User: Which surface does this minibinder cover on its target, an SCP domain-containing protein from Streptomyces?

Target: MRQNGLRTTGLGGWMAAVMVAAALAPGAAARAAVPPSAAIGEQAEAAAAVRKPEINGFMTIVNKARADVGVLPLVWDDTLTAHARHWARLRVDDCGLIHSNSRYGENLAKGTSADFSMPDAARLWVEEKPDYDRAANSCVKGKPCLHYTQVVWRTSTRVGAAKVRCGNGWTYVVANFDPPGNWVGRRPY

Starting binder: MSEEKKPQKYEVTDSDGNEYTIPGYPIDGDNQFIVTEEEYEKIKKENPELAKKFPFVILSAEER

The two are predicted to dock like this:
């Protein structure tokens, strides 16, 4: 059964038909320069609007991975997000894969696609699960697993994340976790 | 140790029928490939058109 585009929300009759008959009124084509502060505000608001569905996708992926191993869900946290955003902006020249060395746990990802997303990063991180050997509490030889172990780290309770497009065309994702995980010798769960 | 999951070379064919050999491994059937920084720099040196043709991803995590 494949129904693409099935959708019917059982919603009542408040479909106010918004008839935005936009007549093209050519007389107002001014080359108005947008003031710097207005431009900054619009960029921040546009980024926030685009990020809500992206944040939800990210959180669904990480919290499913936690539920699969019996760990309580993470809560999205604005302070951690601000840290992640600040760090990502500091790396914006070339998406250097450099950790912030804060007290937070940290996962990084960068991709060459302009539409590389926070859910894409989360999916790649949690797909390391087969490479984590829980009995030995180690990664399978030659394989990374520490993105997964941080995502499912039992005592981490909050997460924040951000994304930037870098000057070299890469897209960079930073996620921060608090309390931090990935302590040597300890198990994530 | 035996084969792990996948960092190996993959042959891909684009929609025009051109064939490429890519180090790393594909992500969920997309034409995105996870590589190390070293592998990506090698691709850029040896086959810069390949580096532009397909999306690549590099990851990093912290240990305490």
């Amino acid at each position: 059964m494949r129904q693409n585009g099935l959708r019917t929300t059982g919603l009542g009759g408040w479909m106010a038909a918004v008839m935005v008959a936009a007549a093209l009124a050519p007389g107002a084509a001014a080359r108005a320069a947008v003031p710097p502060s207005a431009a900054i505000g619009e960029q921040a608001e546009a980024a926030a609007a685009v990020r809500k569905p992206e944040i939800n996708g990210f959180m669904t992926i990480v919290n499913k991975a936690r539920a699969d191993v019996g760990v309580l869900p993470l809560v999205w946290d604005d302070t951690l997000t601000a840290h992640a955003r600040h760090w990502a902006r500091l790396r914006v020249d070339d998406c250097g894969l450099i950790h912030s060395n804060s007290r937070y746990g940290e996962n990084l990802a960068k991709g060459t696609s302009a539409d590389f997303s926070m859910p894409d990063a989360a999916r790649l991180w949690v797909e390391e699960k087969p490479d984590y050997d829980r009995a030995a509490n180690s990664c399978v030889k030659g394989k990374p697993c520490l993105h997964y172990t941080q995502v499912v780290w039992r005592t981490s309770t909050r997460v924040g994340a951000a994304k930037v497009r870098c000057g070299n065309g890469w897209t960079y994702v930073v996620a921060n976790f608090d309390p931090p995980g990935n302590w040597v010798g300890r198990r994530p769960y | 140790m035996s084969e792990e999951k996948k960092p190996q070379k993959y042959e891909v064919t684009d929609s025009d029928g051109n064939e490429y050999t890519i180090p790393g491994y594909p992500i969920d059937g997309d034409n995105q490939f996870i590589v190390t920084e070293e592998e990506y720099e090698k691709i850029k040196k040896e086959n810069p058109e390949l580096a532009k043709k397909f999306p690549f991803v590099i990851l990093s995590a912290e240990e305490r």

Advisor: It covers a strand and neighbouring helices and loops. Binder residues 56 to 62 pair backbone to backbone with target residues 106 to 112, and the binder's tail reaches target N182 and V184. All structures and binding outcomes here are computed, not measured.

User: Give a verdict on E4R+E37Q+F56S+R64K: tighter, looser, or the same?

Advisor: Far looser than the start, by prediction. No reliable pose emerges. Binder E37 gives up a salt bridge to target K110, and lysine probably cannot reproduce R64's hydrogen bonds to the backbone of target S102, R103 and Y104. No single substitution can be blamed.

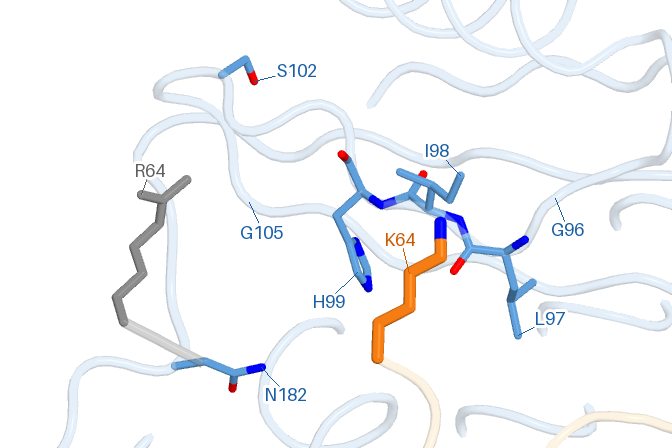
R64K is laid onto the earlier pose near target S102 and N182, with the old side chain gray, the new orange and target residues blue. Here and below, any dashes link polar atoms that lie close in one sampled model; the text counts only contacts that most of the models share.

User: True or false: K6R+L59F binds less tightly than the running best, still the start.

Advisor: True, it is predicted to bind less tightly. Binder K6 only grazes the target, whereas L59 nestles against target A109, L124, W125 and H147. Phenylalanine may be too bulky there, though its placement is uncertain.

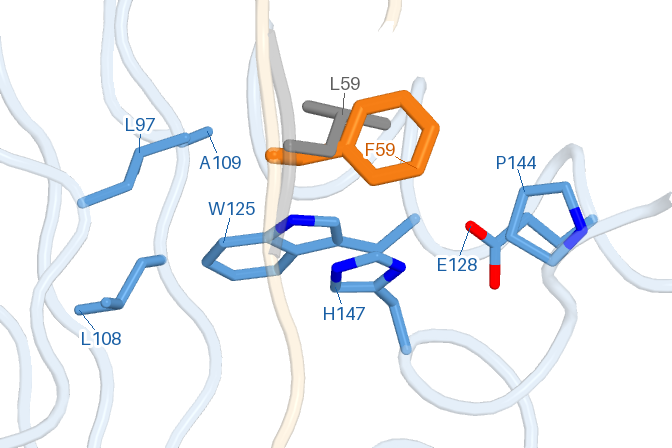
L59F is shown with target A109, W125 and H147.

User: Is Y25K+E62K better, worse, or the same?

Advisor: Better in the prediction, becoming the running best. Binder K62 removes a like-charge pairing with target E106 and adds hydrogen bonds to the backbone of target S100, S102 and Y104. Binder K25 brushes target E127 and D131. Both lysines plausibly suit these acidic surroundings.

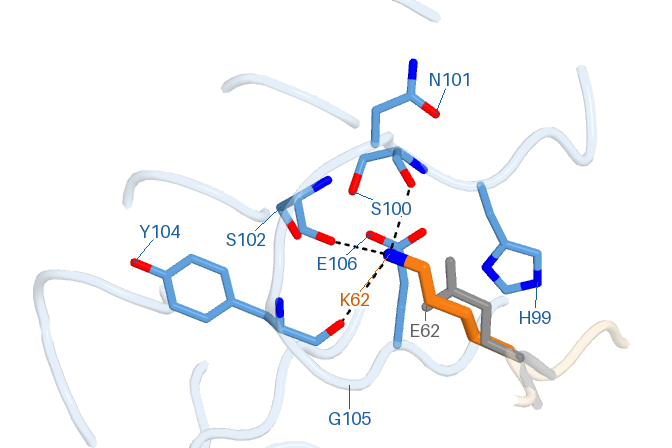
E62K is shown with target S100, S102, Y104 and E106.

User: Would I27V+L59F compromise the binder's hold?

Advisor: Yes, a weaker hold is expected. The pose is unresolved, but both original residues contact target L124. A second loss involving F59 suggests the ring fits poorly, although shortening I27 may also cost packing.

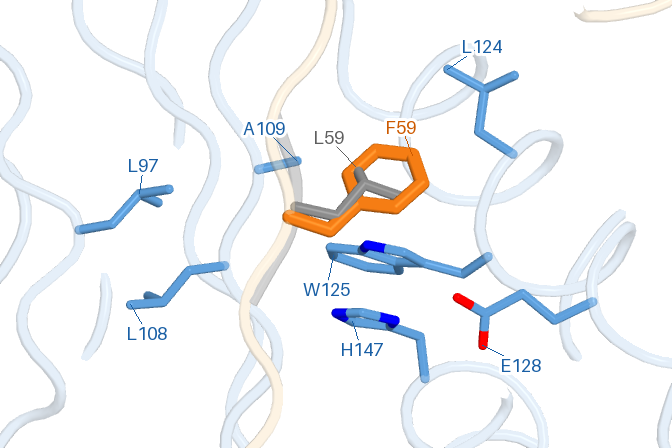
L59F is shown with target L124, W125 and H147.

User: Would E37Y+R64Q be a gain or a loss?

Advisor: A predicted loss, with no dependable pose. Tyrosine cannot keep the salt bridge to target K110, and glutamine offers the target loop around R103 less reach and fewer hydrogen-bond donors than arginine. Either could matter.

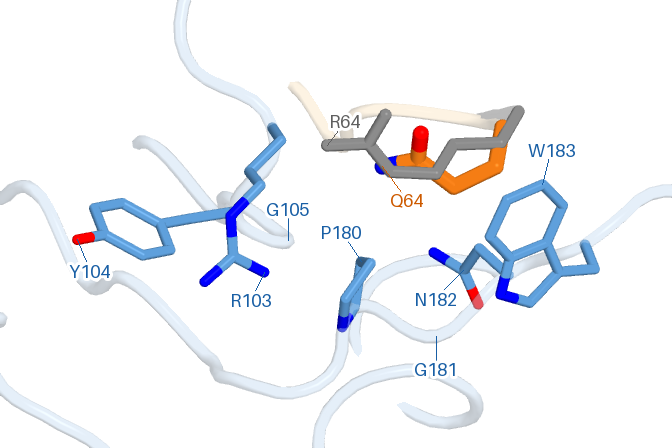
R64Q is shown with target R103, Y104 and W183.

User: How does binding shift, if at all, with Q32F?

Advisor: Predicted binding shifts upward, and this variant becomes the running best. Binder Q32 only skims target S113 and F116, while F32 rests against target F116 and D120, probably burying more surface. Binder D30 also gains a salt bridge to target R123.

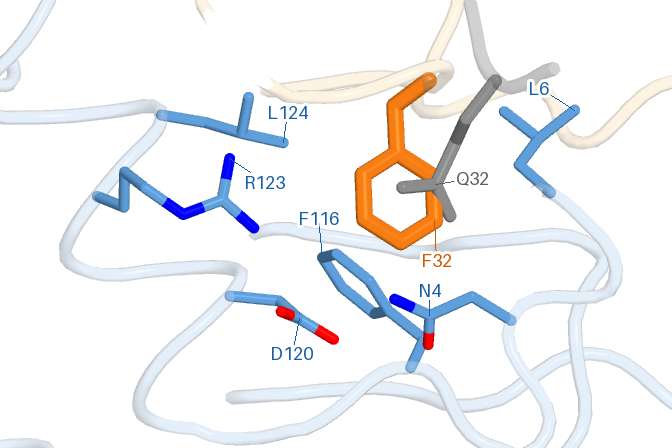
Q32F is shown near target F116 and D120, with the old binder laid onto the new pose.

User: Give a verdict on E19K+P23D+F32E+P55V.

Advisor: Tighter, as modelled, so all four carry forward. The pose moves and binder F56 settles against target T112, but the contacts just gained with F32 vanish, and binder Y40 leaves T112. Binder V55 barely reaches the target, and positions 19 and 23 make no lasting contact. The contacts do not readily explain this gain.

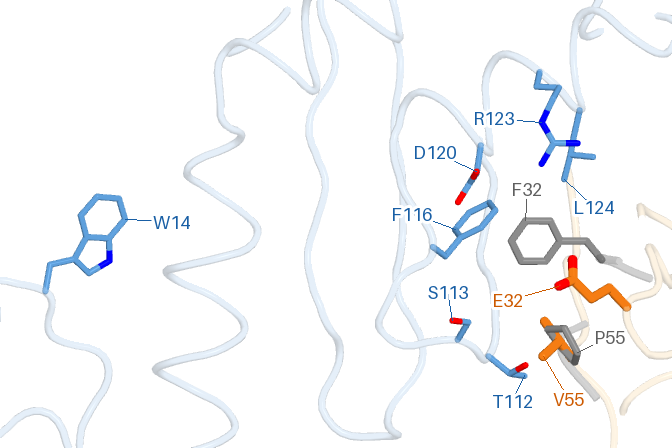
F32E and P55V are shown with target T112, S113 and F116.

User: True or false: E37L+Y40L+V55L+I58W binds less tightly than the running best.

Advisor: True, far less tightly in the prediction, with no trustworthy pose. Binder I58 fits among target L97, K110 and W170, where tryptophan may crowd. Losing binder E37's charge and Y40's ring could compound that.

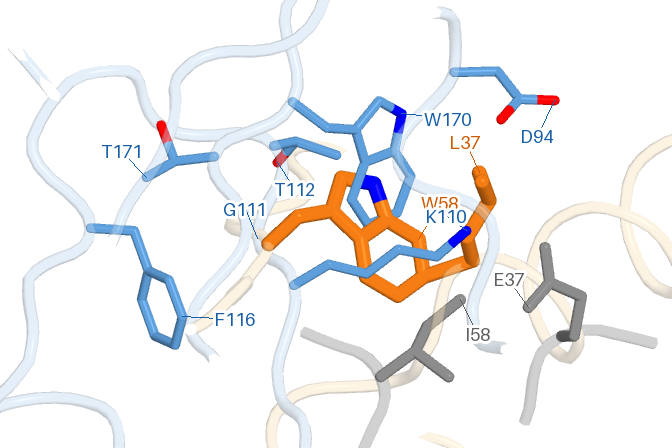
I58W and E37L are laid onto the earlier pose near target K110 and W170.

User: Is S60T+R64W better, worse, or the same?

Advisor: Far worse, by prediction. In a shifted pose, binder T60 keeps its hydrogen bonds but loses packing against target H99 and L108. Binder W64 keeps arginine's packing partners, yet trades hydrogen bonds to the backbone of target S102, R103 and Y104 for bonding to G181. Either change could explain the drop.

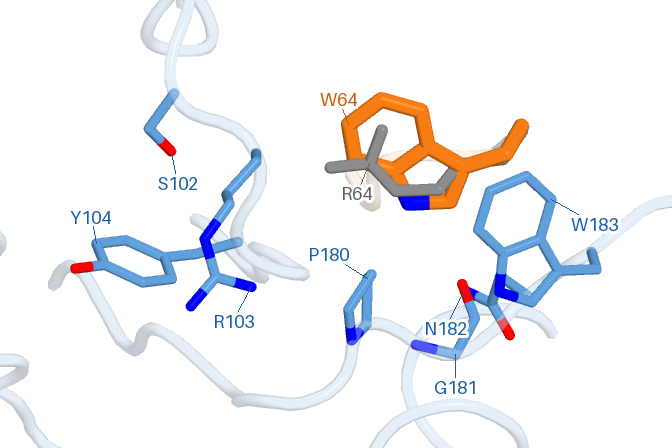
R64W is shown with target R103, G181 and W183.

User: Would N18K+K25P+D28N+V55P compromise the hold?

Advisor: Yes, the computed hold weakens. Binder position 25 loses its light touch on target E127 and D131. As the pose moves, binder I27 and F56 stop packing against target L124 and T112 respectively, so the harm may be indirect.

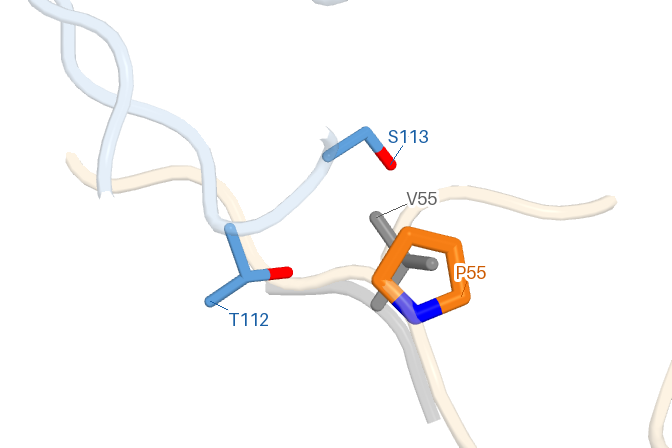
V55P is shown with target T112 and S113.

User: Would E37D+S60A be a gain or a loss?

Advisor: A large predicted loss, leaving the pose uncertain. Alanine lacks the hydroxyl that binder S60 offers target H99, and aspartate, though still negative, may be too short to reach target K110.

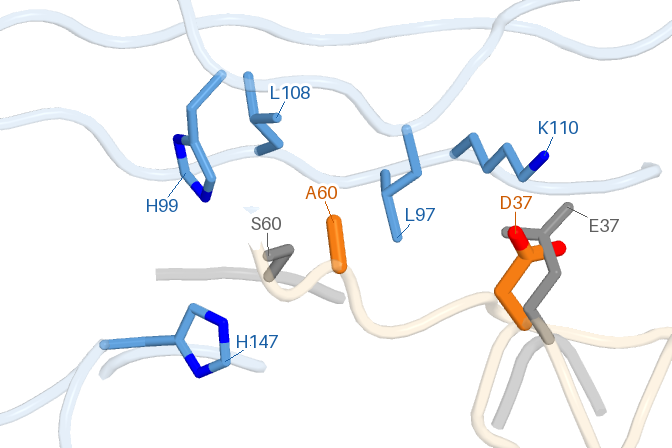
S60A and E37D are laid onto the earlier pose near target H99 and K110.

User: How does binding shift with F56S+K62H?

Advisor: Sharply downward, as computed, and no clear pose remains. Serine removes the ring lying against target T112, while histidine, shorter and mostly neutral, probably cannot match lysine's bonds to the target backbone around S102.

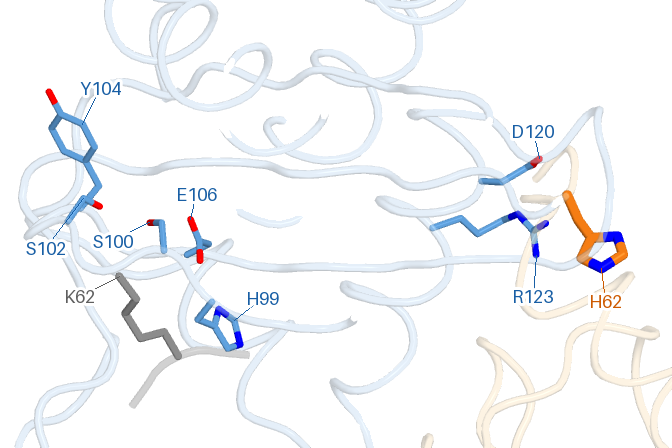
K62H is laid onto the earlier pose near target S102 and E106.

User: Tighter, looser, or the same with D23P+K25Y+V55P+K62E?

Advisor: Far looser, by prediction. All four restore starting residues. Binder E62 again faces the like charge of target E106 and lacks lysine's bonds to target S100, S102 and Y104. Binder F56 and R64 also lose some packing as the pose moves. This supports K62 without isolating it.

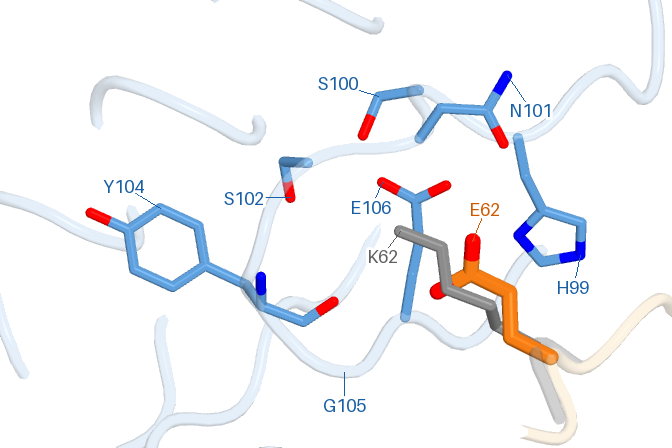
K62E is shown with target S100, S102, Y104 and E106.

User: True or false: K25P+I27L binds less tightly than the running best.

Advisor: True, according to the prediction. Binder P25 loses touch with target E127 and D131, and L27 loses isoleucine's contact with target L124. The altered pose adds contacts, including a salt bridge from binder E32 to target R123, but apparently they do not compensate.

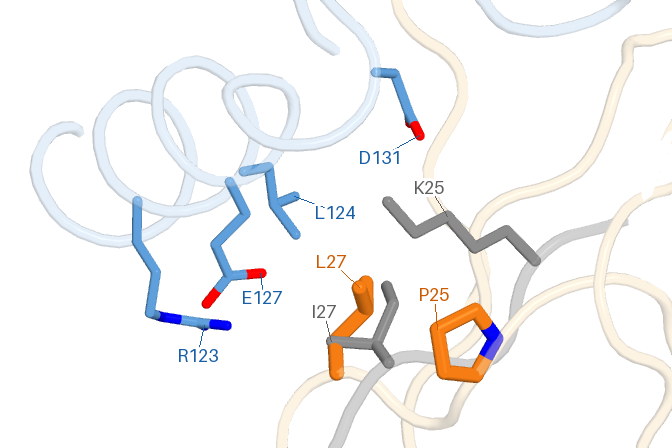
I27L and K25P are shown with target L124, E127 and D131.

User: Is F56R better, worse, or the same?

Advisor: Far worse as modelled, with no convincing pose. Binder F56 lies against target T112 and hydrogen-bonds to it through its backbone. Arginine could make the same backbone bonds, so this lone substitution suggests that the ring helps seat the strand, or that positive charge is unwelcome here.

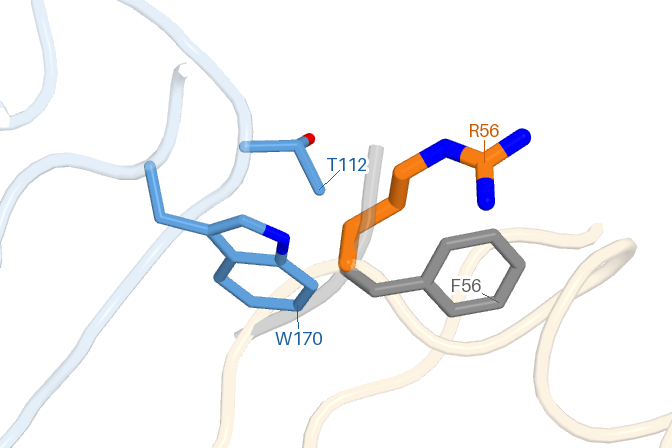
F56R is shown with target T112 and W170.

User: Would V57L+A61G compromise the hold?

Advisor: Yes, severely, in the prediction. Binder V57 contacts target F116 and L124, and binder A61 contacts target L146 and H147. The new pose is unclear, but losing valine's strand-favoring branching and alanine's methyl could loosen both strand and packing.

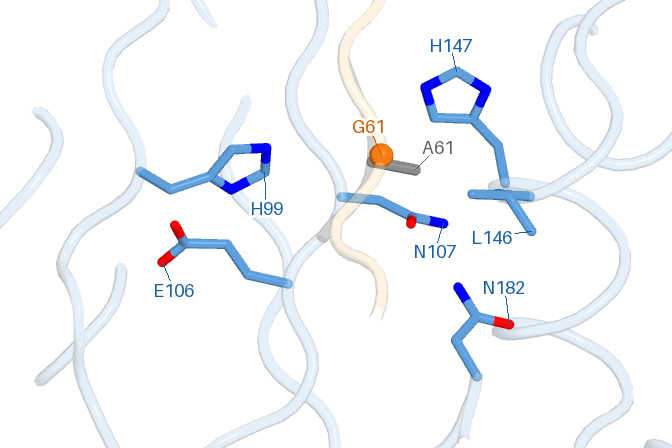
A61G is shown with target L146 and H147.

User: Would K6Q+Y40I be a gain or a loss?

Advisor: A large loss is predicted, without a settled pose. Binder K6 has no lasting target contact, whereas Y40 leans on target W170, making the missing aromatic ring the likelier cause.

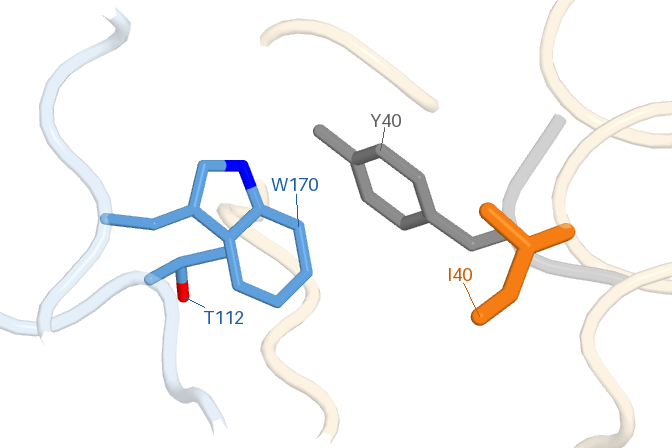
Y40I is laid onto the earlier pose near target T112 and W170.

User: How does binding shift with N18K+P26L?

Advisor: Upward, as predicted, making this the running best. Neither position steadily contacts the target before or after, so the contacts offer no explanation. Replacing proline might relax the loop carrying binder I27, but that is conjecture.

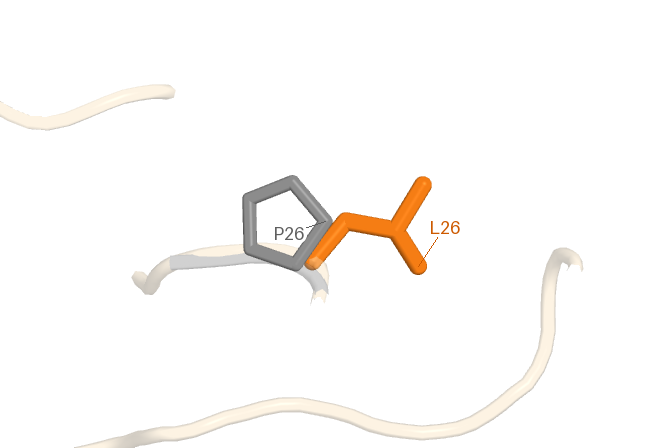
P26L is shown with no target residue close enough to draw.

User: Which design is best overall?

Advisor: That latest variant, predicted to bind far better than the start. It carries N18K+E19K+P23D+Y25K+P26L+Q32E+P55V+E62K, and its interface is modelled with confidence.

Final binder: MSEEKKPQKYEVTDSDGKKYTIDGKLIDGDNEFIVTEEEYEKIKKENPELAKKFVFVILSAKER

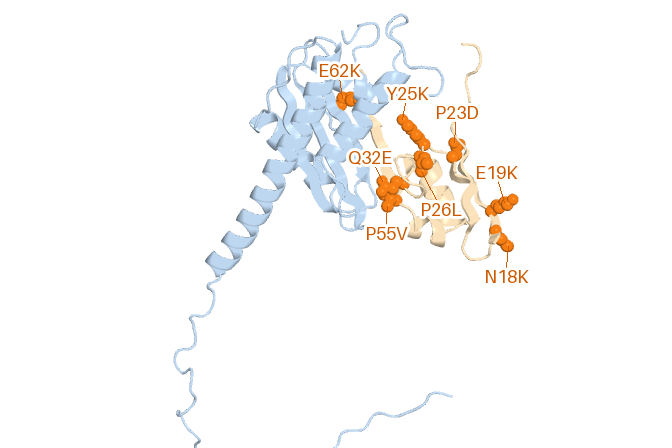
The final complex shows the target in pale blue and the binder in pale orange, with side chains that differ from the start as orange spheres.

User: What does this target want from a binder?

Advisor: The predictions favor a binder strand paired with the target's, carrying aromatic F56, aliphatic V57, I58 and L59, a small hydroxyl at S60 for target H99, and compact A61. In the tail, they favor long, positive side chains that hydrogen-bond to the target's loop backbone: K62, beside target E106, and R64. Around the strand, they favor binder E37 opposite target K110, binder Y40 against target W170, and binder I27 and I34 against target L124.

They disfavor arginine at binder position 56. Variants with extra bulk at 57 to 60, glycine at 61, an acid at 62, proline at 25, or replacements for E37, Y40 or R64 are also predicted to bind worse, though those warnings rest on combined substitutions.